Q: How does a nanobody grip a site that combines acidic helices with an exposed strand edge? The target is a response regulator from a Chloroflexota bacterium.

Target sequence: MRVTRYSVPEILVVEDDAAIRGLVTEVLRDDGYDVSEAANGVEALRVLGSHKPDLIVLDLMMPVMDGWTFVEECRRHKCCNEVPIVVTSASHDLPNTAERLRSYGVRTCLAKPFDVDGLLALVERYAPSAPAA

Starting nanobody: QVQLVESGGGLVQAGGSLRLSCTASGRTSGLVRMAWFRQAPGKEREFLATVRWSGGITYYMDSVKGRFTISRDKGKNTVYLQMDSLKPEDTAVYYCTALIKNSYLDVYWGQGTQVTVSS

Predicted starting complex, target first:
């Protein structure tokens, strides 16, 4: 019997829609991740103040503090340095979204509505986690 | 305390097909996904394909995409690898793996099954 042991990666899910946030959380937990949740950018900054996740899945369009403002704030305060960020946005968002995201070091953008396969593929690619599967 | 038993390997002519099976037993609650790897003599171990246990979502490396199909039967705790259009370069020991989550992520490995593809 051969076994190799790894720590469980943690994903921070920042999404204001409780149904979407719950679905994303359930899907990720079922796929072997631990998940912290935030409903807006302010809550997300609070989580980052207490610990550093392995990946952030971030909704750009949120009340209180939107995803753009959140990224600017966490970079200014250096509390999300070296944490990969994957954003979600409506497919009709501005054509310059990809260029603006790259300037902030965001890895990629997943269009809404997204399917489970697409979400899991991006999380697996960018989370520093278990060996290739 | 998880055991993986592979079966279905053997000798086959080029162009032929084989179906590998791997059954997980023991403490399999928390099973996240199962996967197939192979190792040819003198080569590094190569990841081939994986299937997520809950939803059945699959992923394949380009080297086997279109020729190999991974599938699972949750009721039997069994993963399969259907290998079609086999080539001599597919000759290797094939290993099954299982990723299990508890307080950690544990990767279990089977003993392997030999596949030999003759010209």
């Amino acid at each position: 019997m051969r076994v190799t042991r790894y720590s469980v990666p943690e994903i921070l899910v920042v999404e204001d829609d409780a149904a979407i946030r719950g679905l994303v959380t359930e899907v990720l937990r079922d796929d072997g991740y631990d998940v912290s949740e935030a409903a807006n950018g302010v809550e997300a900054l609070r989580v980052l103040g207490s610990h550093k996740p392995d990946l952030i899945v971030l909704d750009l369009m949120m009340p209180v503090m939107d995803g753009w403002t959140f990224v600017e704030e966490c970079r200014r305060h250096k509390c999300c340095n070296e944490v990969p960020i994957v954003v979600t946005s409506a497919s009709h968002d501005l054509p310059n979204t990809a260029e603006r995201l790259r300037s902030y070091g965001v890895r990629t953008c997943l269009a809404k509505p997204f399917d489970v396969d697409g979400l899991l593929a991006l999380v697996e690619r960018y989370a520093p986690s278990a060996p290739a599967a | 305390q998880v055991q993986l038993v592979e079966s279905g390997g053997g000798l086959v002519q080029a162009g032929g097909s084989l179906r590998l099976s791997c059954t997980a037993s023991g403490r399999t609650s928390g099973l996240v996904r199962m996967a197939w790897f192979r190792q040819a003599p003198g080569k590094e171990r190569e990841f081939l394909a994986t299937v997520r246990w809950s939803g059945g979502i699959t992923y394949y490396m380009d080297s086997v995409k279109g020729r190999f199909t991974i599938s699972r039967d949750k009721g039997k705790n069994t993963v399969y690898l259907q290998m079609d259009s086999l080539k001599p370069e597919d000759t290797a020991v094939y290993y099954c793996t299982a990723l299990i989550k508890n307080s950690y992520l544990d990767v279990y490995w089977g003993q392997g099954t030999q596949v030999t593809v003759s010209s």

A: It has to satisfy both charged side chains and backbone groups. Numbering sequentially along each chain, binder Arg33 and Arg52 form salt bridges with target Glu124, and Arg52 also with target Asp31. Binder Leu105, Val107 and Trp109 pair backbone to backbone with target Tyr6, Thr4 and Arg2. All structures and outcomes here are computed, not measured.

Q: Which direction does binding move with the binder mutations R52M and Y108K?

A: Sharply downward, in the prediction. Arg52 in CDR2 gives up its charge, and Tyr108 in CDR3, which rests on target Met1 and Val3, gives up its ring. The variant has no reliable placement, so the cause is unclear. The starting design remains the current lead.

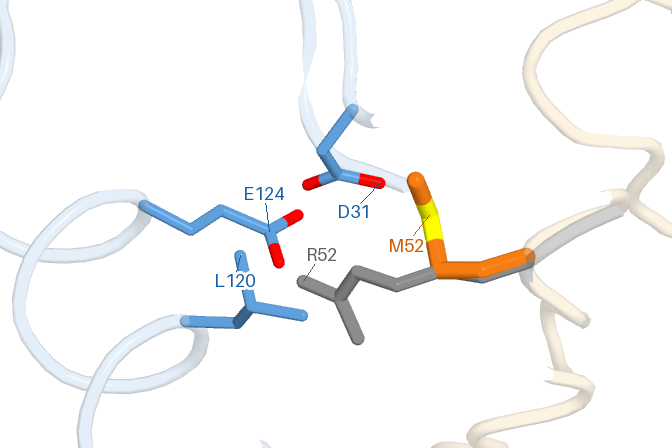
R52M overlaid on the earlier pose, with the old side chain gray, the new one orange, and target Asp31, Leu120 and Glu124 blue. Here and below, any dashes link polar atoms that lie close in one sampled model; some don't hold up in repeat predictions, and the text doesn't count them.

Q: I only have budget for variants that improve binding. Does T50N with Y104F and D106N qualify?

A: It doesn't; predicted binding falls steeply. Binder Thr50 has no stable contact, while Tyr104 lies against target Arg5 and Asp106 forms a salt bridge with it. Neutralizing that aspartate may hurt, but the mutations come together and leave no trustworthy complex to inspect.

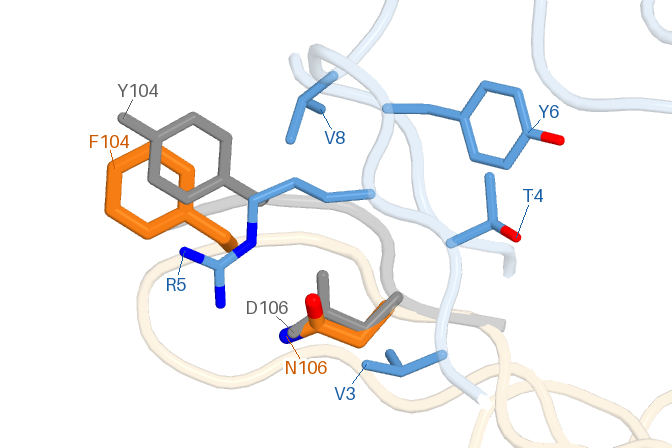
D106N and Y104F overlaid on the earlier pose, near target Val3, Arg5 and Tyr6.

Q: Are R52I, G55L and Y104W bad news for binding?

A: No, good news: predicted binding rises, and this becomes the current lead. Binder Ile52 still touches target Asp31 without the old salt bridges, while binder Arg33 gains a bridge to that aspartate. Leu55 grazes target Val27, Asp30 and Leu120, and Trp104 covers target Ser7 as well as Arg5. The added surface may help, though no single mutation can take the credit.

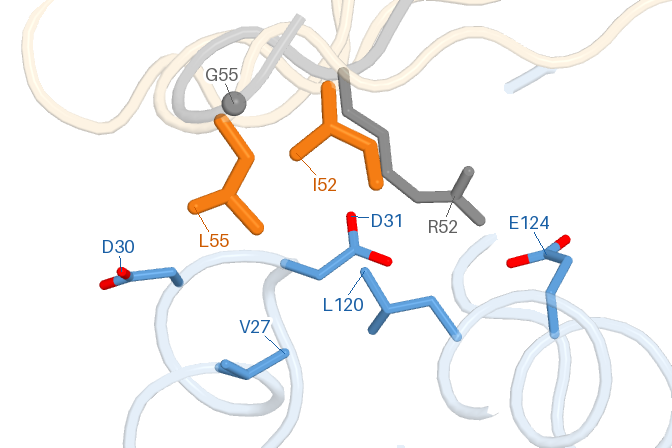
R52I and G55L with target Val27, Asp30, Asp31, Leu120 and Glu124.

Q: Which way does binding go with N102G and L105I?

A: Downward, as modelled. Binder position 102 only brushes target Val8 before and after. Ile105 keeps the backbone hydrogen bond to target Tyr6 but loses leucine's contact with target Ser129. Either the altered shape or a floppier loop could be responsible.

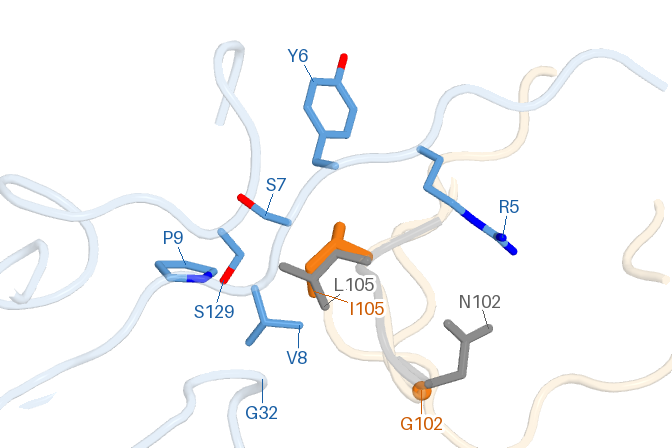
L105I and N102G near target Tyr6, Val8 and Ser129.

Q: Does A35G with L105V and D106E earn a place in the budget?

A: It doesn't; computed binding drops a long way, with no dependable pose. In the current lead, Ala35 skims target Ala133, Leu105 sits against target Tyr6, Val8 and Ser129, and Asp106 pairs with target Arg5. Glutamate preserves the charge, so altered size or flexibility is a likelier problem.

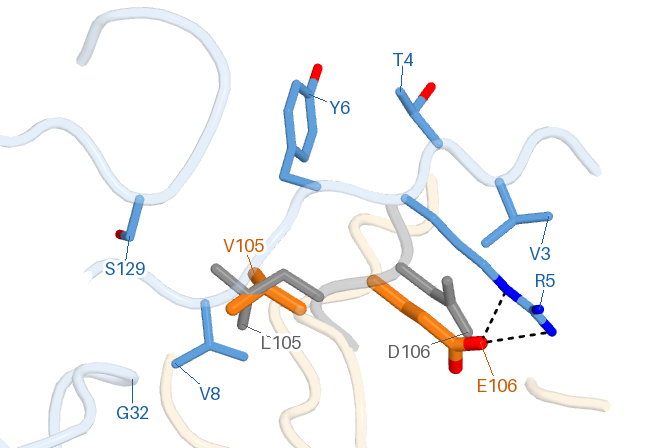
L105V and D106E near target Val3, Arg5, Tyr6 and Val8.

Q: Real talk, are V32L and L99F bad news?

A: Yes, predicted binding suffers badly. Binder Val32 nestles against target Asp31 and Gly32, and Leu99 just reaches target Ala130 and Ala133. Both side chains grow, but without a credible complex neither can be singled out.

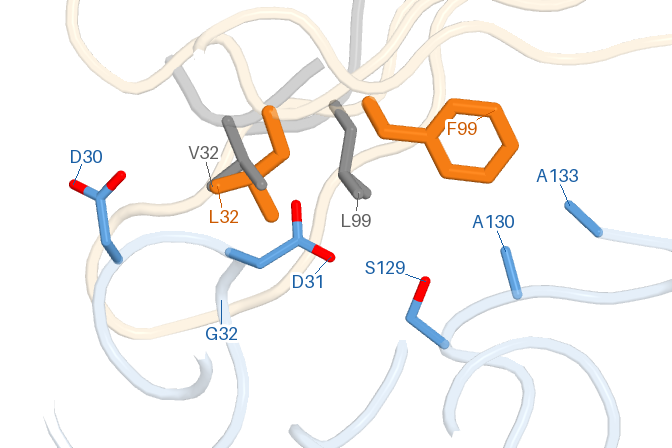
V32L and L99F near target Asp31, Gly32, Ala130 and Ala133.

Q: Where do S54G, W104V and V107S take binding?

A: Far downward, in the prediction, and the placement becomes uncertain. Binder Ser54 hardly meets target Asp30, whereas Trp104 lies on target Arg5 and Val107 on target Tyr6. Stripping nonpolar surface from the paired strand plausibly loosens it.

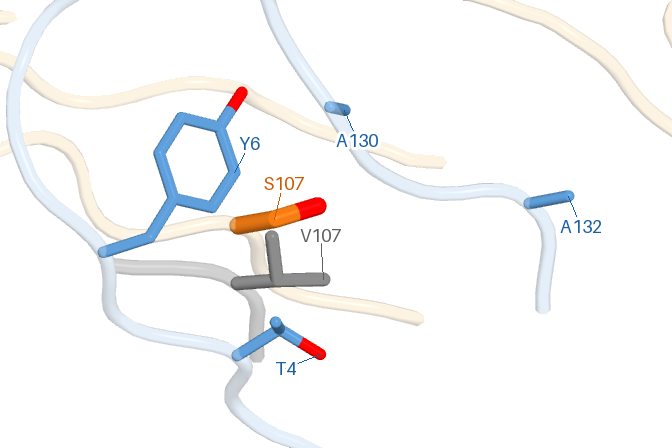
V107S with target Thr4, Tyr6, Ala130 and Ala132.

Q: Does L105I alone qualify as an improvement?

A: It doesn't; modelled binding goes down, so the current lead stands. Like leucine, isoleucine makes the backbone bond to target Tyr6 and touches target Tyr6, Val8 and Ser129. The contacts don't explain the loss.

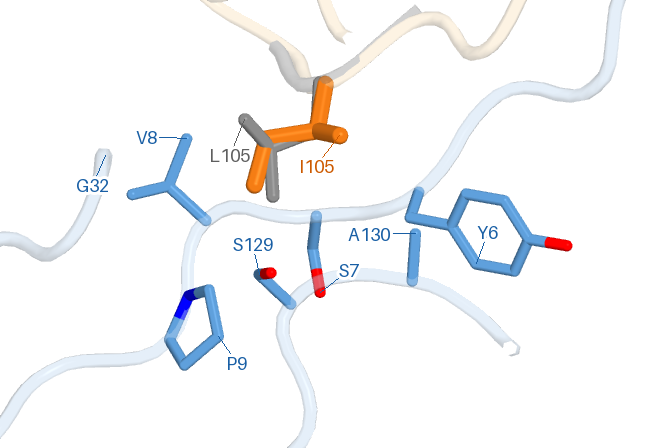
L105I with target Tyr6, Val8, Ser129 and Ala130.

Q: Is R33K together with L105I bad news?

A: No, good news: predicted binding rises, and both enter the current lead. Binder Lys33 keeps the salt bridges to target Asp31 and Glu124, and hydrogen bonds to the backbone of target Asp31 instead of Ala133. Binder Tyr59 gains a hydrogen bond to that aspartate, and Phe47 meets the glutamate. Some contacts go, including that of binder position 105 with target Ser129. Since L105I alone is unfavorable, the gain points to R33K, perhaps because the smaller charged group fits better between the acids.

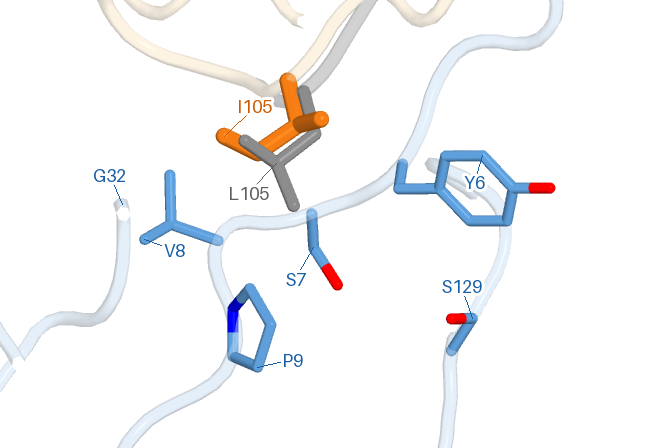
L105I with target Tyr6, Ser7, Val8 and Ser129.

Q: Which direction does binding move with V32I, Y59F and W104F?

A: Steeply downward, as computed. Binder residue 32 shifts from target Asp31 to Gly32, and Phe104 stays on target Arg5. Phe59, lacking the hydroxyl, loses the hydrogen bonds to target Asp31 and Glu124 and touches only target Leu120 and Ala121. That is a plausible cause, though it isn't isolated.

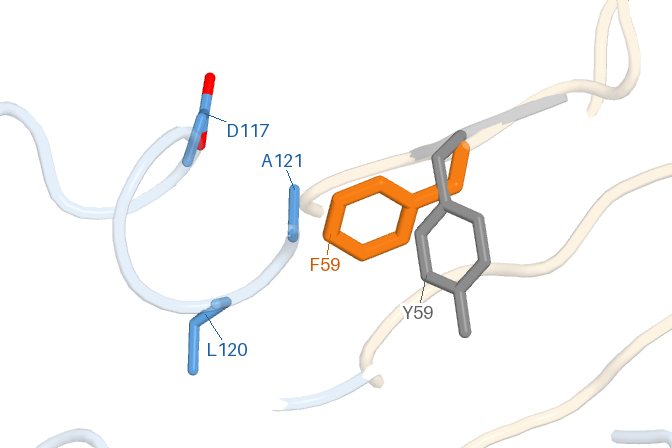
Y59F, with the old binder overlaid on the new pose, near target Asp117, Leu120 and Ala121.

Q: Is a variant with V32N, K33H and I52H worth my budget?

A: It isn't; expected binding plunges, and no convincing pose emerges. All these binder positions touch target Asp31 in the current lead. Histidine is shorter than lysine and mostly neutral, so it probably cannot replace the salt bridges of binder Lys33.

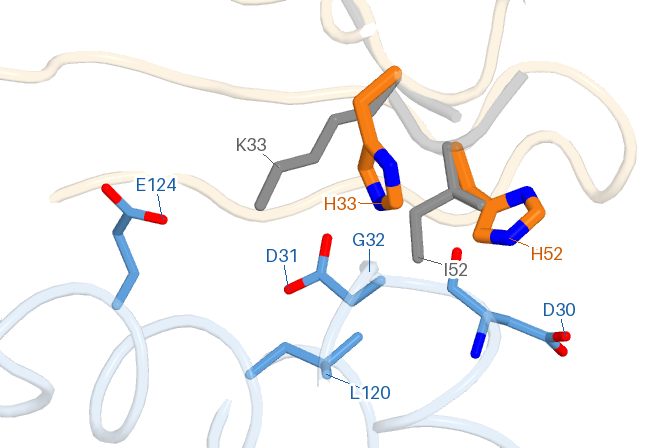
K33H and I52H overlaid on the earlier pose, near target Asp30, Asp31 and Glu124.

Q: Is Y59V bad news for binding?

A: Yes, predicted binding suffers. Binder Tyr59 spans target Asp31, Asp117, Leu120, Ala121 and Glu124, while valine reaches only the alanine and makes none of its hydrogen bonds. Binder Lys33 also loses its bond to the target Asp31 backbone. This suggests the tyrosine helps organize the acidic patch.

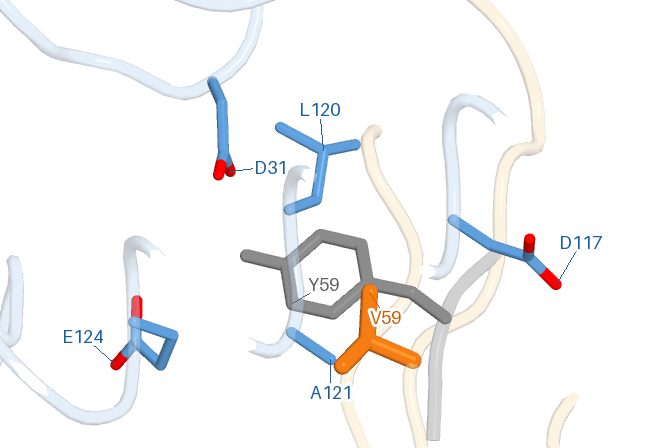
Y59V with target Asp31, Asp117, Leu120, Ala121 and Glu124.

Q: Which way with Y59F, N102Y and I105V?

A: Far downward, by prediction. Binder position 102 has no lasting contact either way, and Val105 retains the contacts with target Tyr6 and Val8. Phe59 again lacks the hydrogen bonds to target Asp31 and Glu124, which adds to the suspicion that the hydroxyl matters.

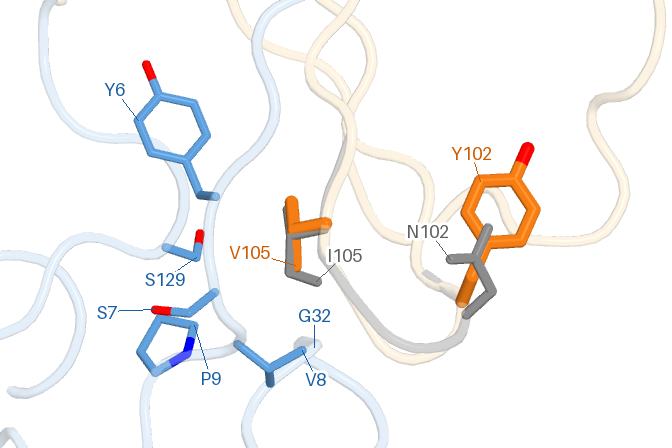
I105V and N102Y near target Tyr6, Val8 and Pro9.

Q: Does L55D qualify for the budget?

A: It doesn't; computed binding falls heavily. Binder Leu55 only brushes target Asp30, and aspartate makes no steady contact. The salt bridge from binder Lys65 to target Asp117 also disappears. So light a contact hardly explains the drop, but repulsion from the acidic surface might.

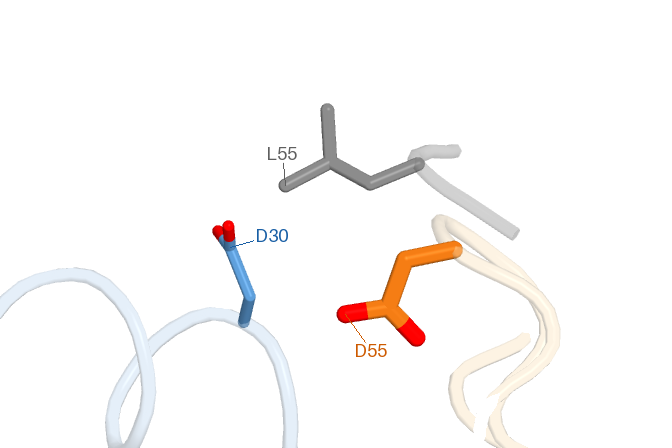
L55D with target Asp30.

Q: Real talk, is L99F alone bad news?

A: No, good news: modelled binding rises, making this the current lead. Binder Leu99 has no consistent partner, whereas Phe99 lies against target Ser129 and Ala130, probably filling spare room. Binder Lys33 gains a hydrogen bond to target Ser129, and binder Ile57 and Met61 reach target Val116 and Ala121, although binder Val32 and Ile105 lose some packing. The earlier loss with V32L may therefore reflect that mutation or the different background.

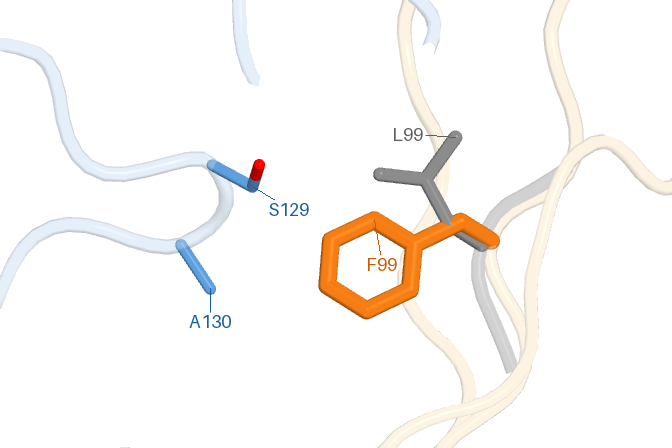
L99F with target Ser129 and Ala130.

Q: Where does binding go with I52Y and Y108D?

A: Sharply downward, in the prediction, with no reliable arrangement. Binder Ile52 fits against target Asp30 and Asp31, where tyrosine may be too bulky. Binder Tyr108 covers target Val3, a poor partner for a carboxylate. Either could be responsible.

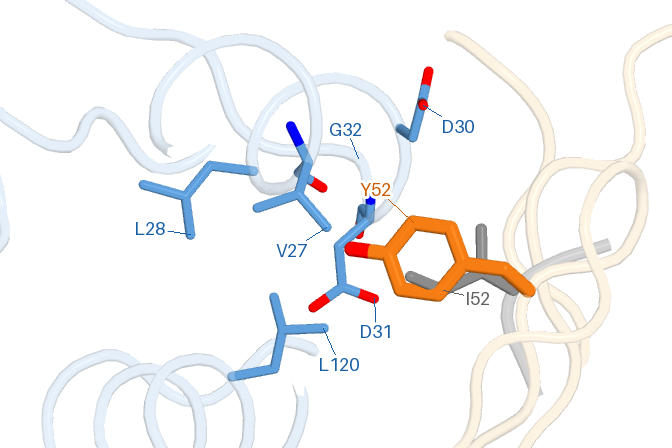
I52Y overlaid on the earlier pose, near target Val27, Asp30, Asp31 and Leu120.

Q: Does Y59F with F99L and Y108V make the budget?

A: It doesn't; predicted binding is much weaker. Binder Phe59 loses the tyrosine's hydrogen bonds and scarcely reaches target Ala121. Leu99 only skims target Ser129 and Ala130, while Val108 still touches target Val3. The contacts implicate the first two mutations without separating them.

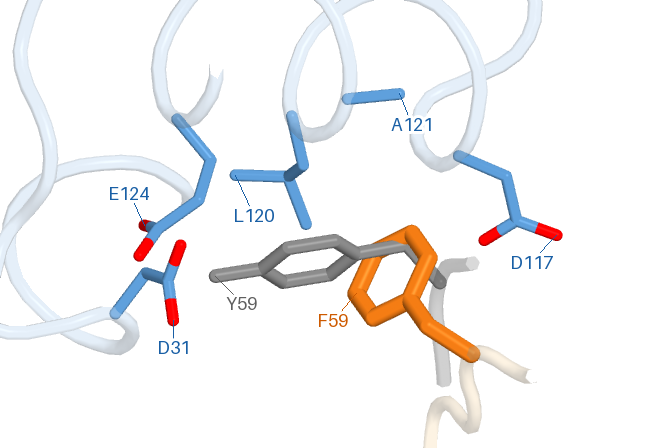
Y59F with target Asp31, Asp117, Leu120, Ala121 and Glu124.

Q: Are F99I and V107K bad news?

A: Yes, computed binding suffers greatly. Binder Ile99 leaves target Ser129 and Ala130 and merely grazes target Tyr6. Lys107 keeps the backbone bond to target Thr4 but loses valine's contact with target Tyr6. Lost packing at either position could explain it.

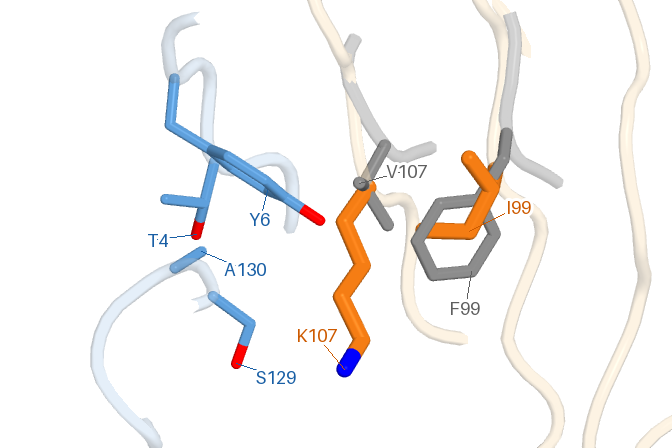
V107K and F99I with target Thr4, Tyr6, Ser129 and Ala130.

Q: Which design comes out best overall?

A: The one carrying R33K, R52I, G55L, L99F, Y104W and L105I, which is predicted to bind far better than the start.

Final sequence: QVQLVESGGGLVQAGGSLRLSCTASGRTSGLVKMAWFRQAPGKEREFLATVIWSLGITYYMDSVKGRFTISRDKGKNTVYLQMDSLKPEDTAVYYCTAFIKNSWIDVYWGQGTQVTVSS

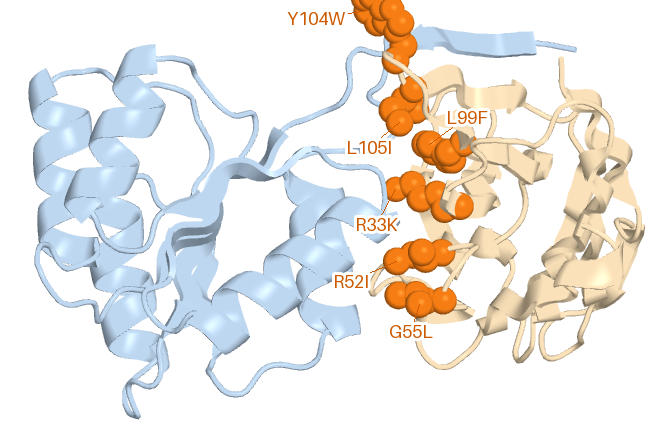
The whole final complex, with the target pale blue, the binder pale orange, and side chains that differ from the start as orange spheres.

Q: So what does this target want from a binder?

A: At the acidic helices, the predictions favor lysine at binder position 33 and tyrosine at 59, both engaging target Asp31 and Glu124, one through charge and the other through its ring and hydroxyl. Aliphatic side chains at binder 52 and 55 suit the rim, though their separate benefits are unproven. Phenylalanine at binder 99 is favored against target Ser129 and Ala130.

Along the strand edge, they favor backbone pairing through binder 105, 107 and 109, with nonpolar side chains there, aromatics at 104 and 108, and Asp106 facing target Arg5. Binder Ile105 is carried along without evidence that it beats leucine.

The predictions argue most directly against aspartate at binder 55 and shrinking Tyr59 to valine. From combined mutations, and so less certainly, they also disfavor removing that tyrosine's hydroxyl, losing the charge at 33, or placing polar or charged residues in place of Val107 and charged ones in place of Tyr108.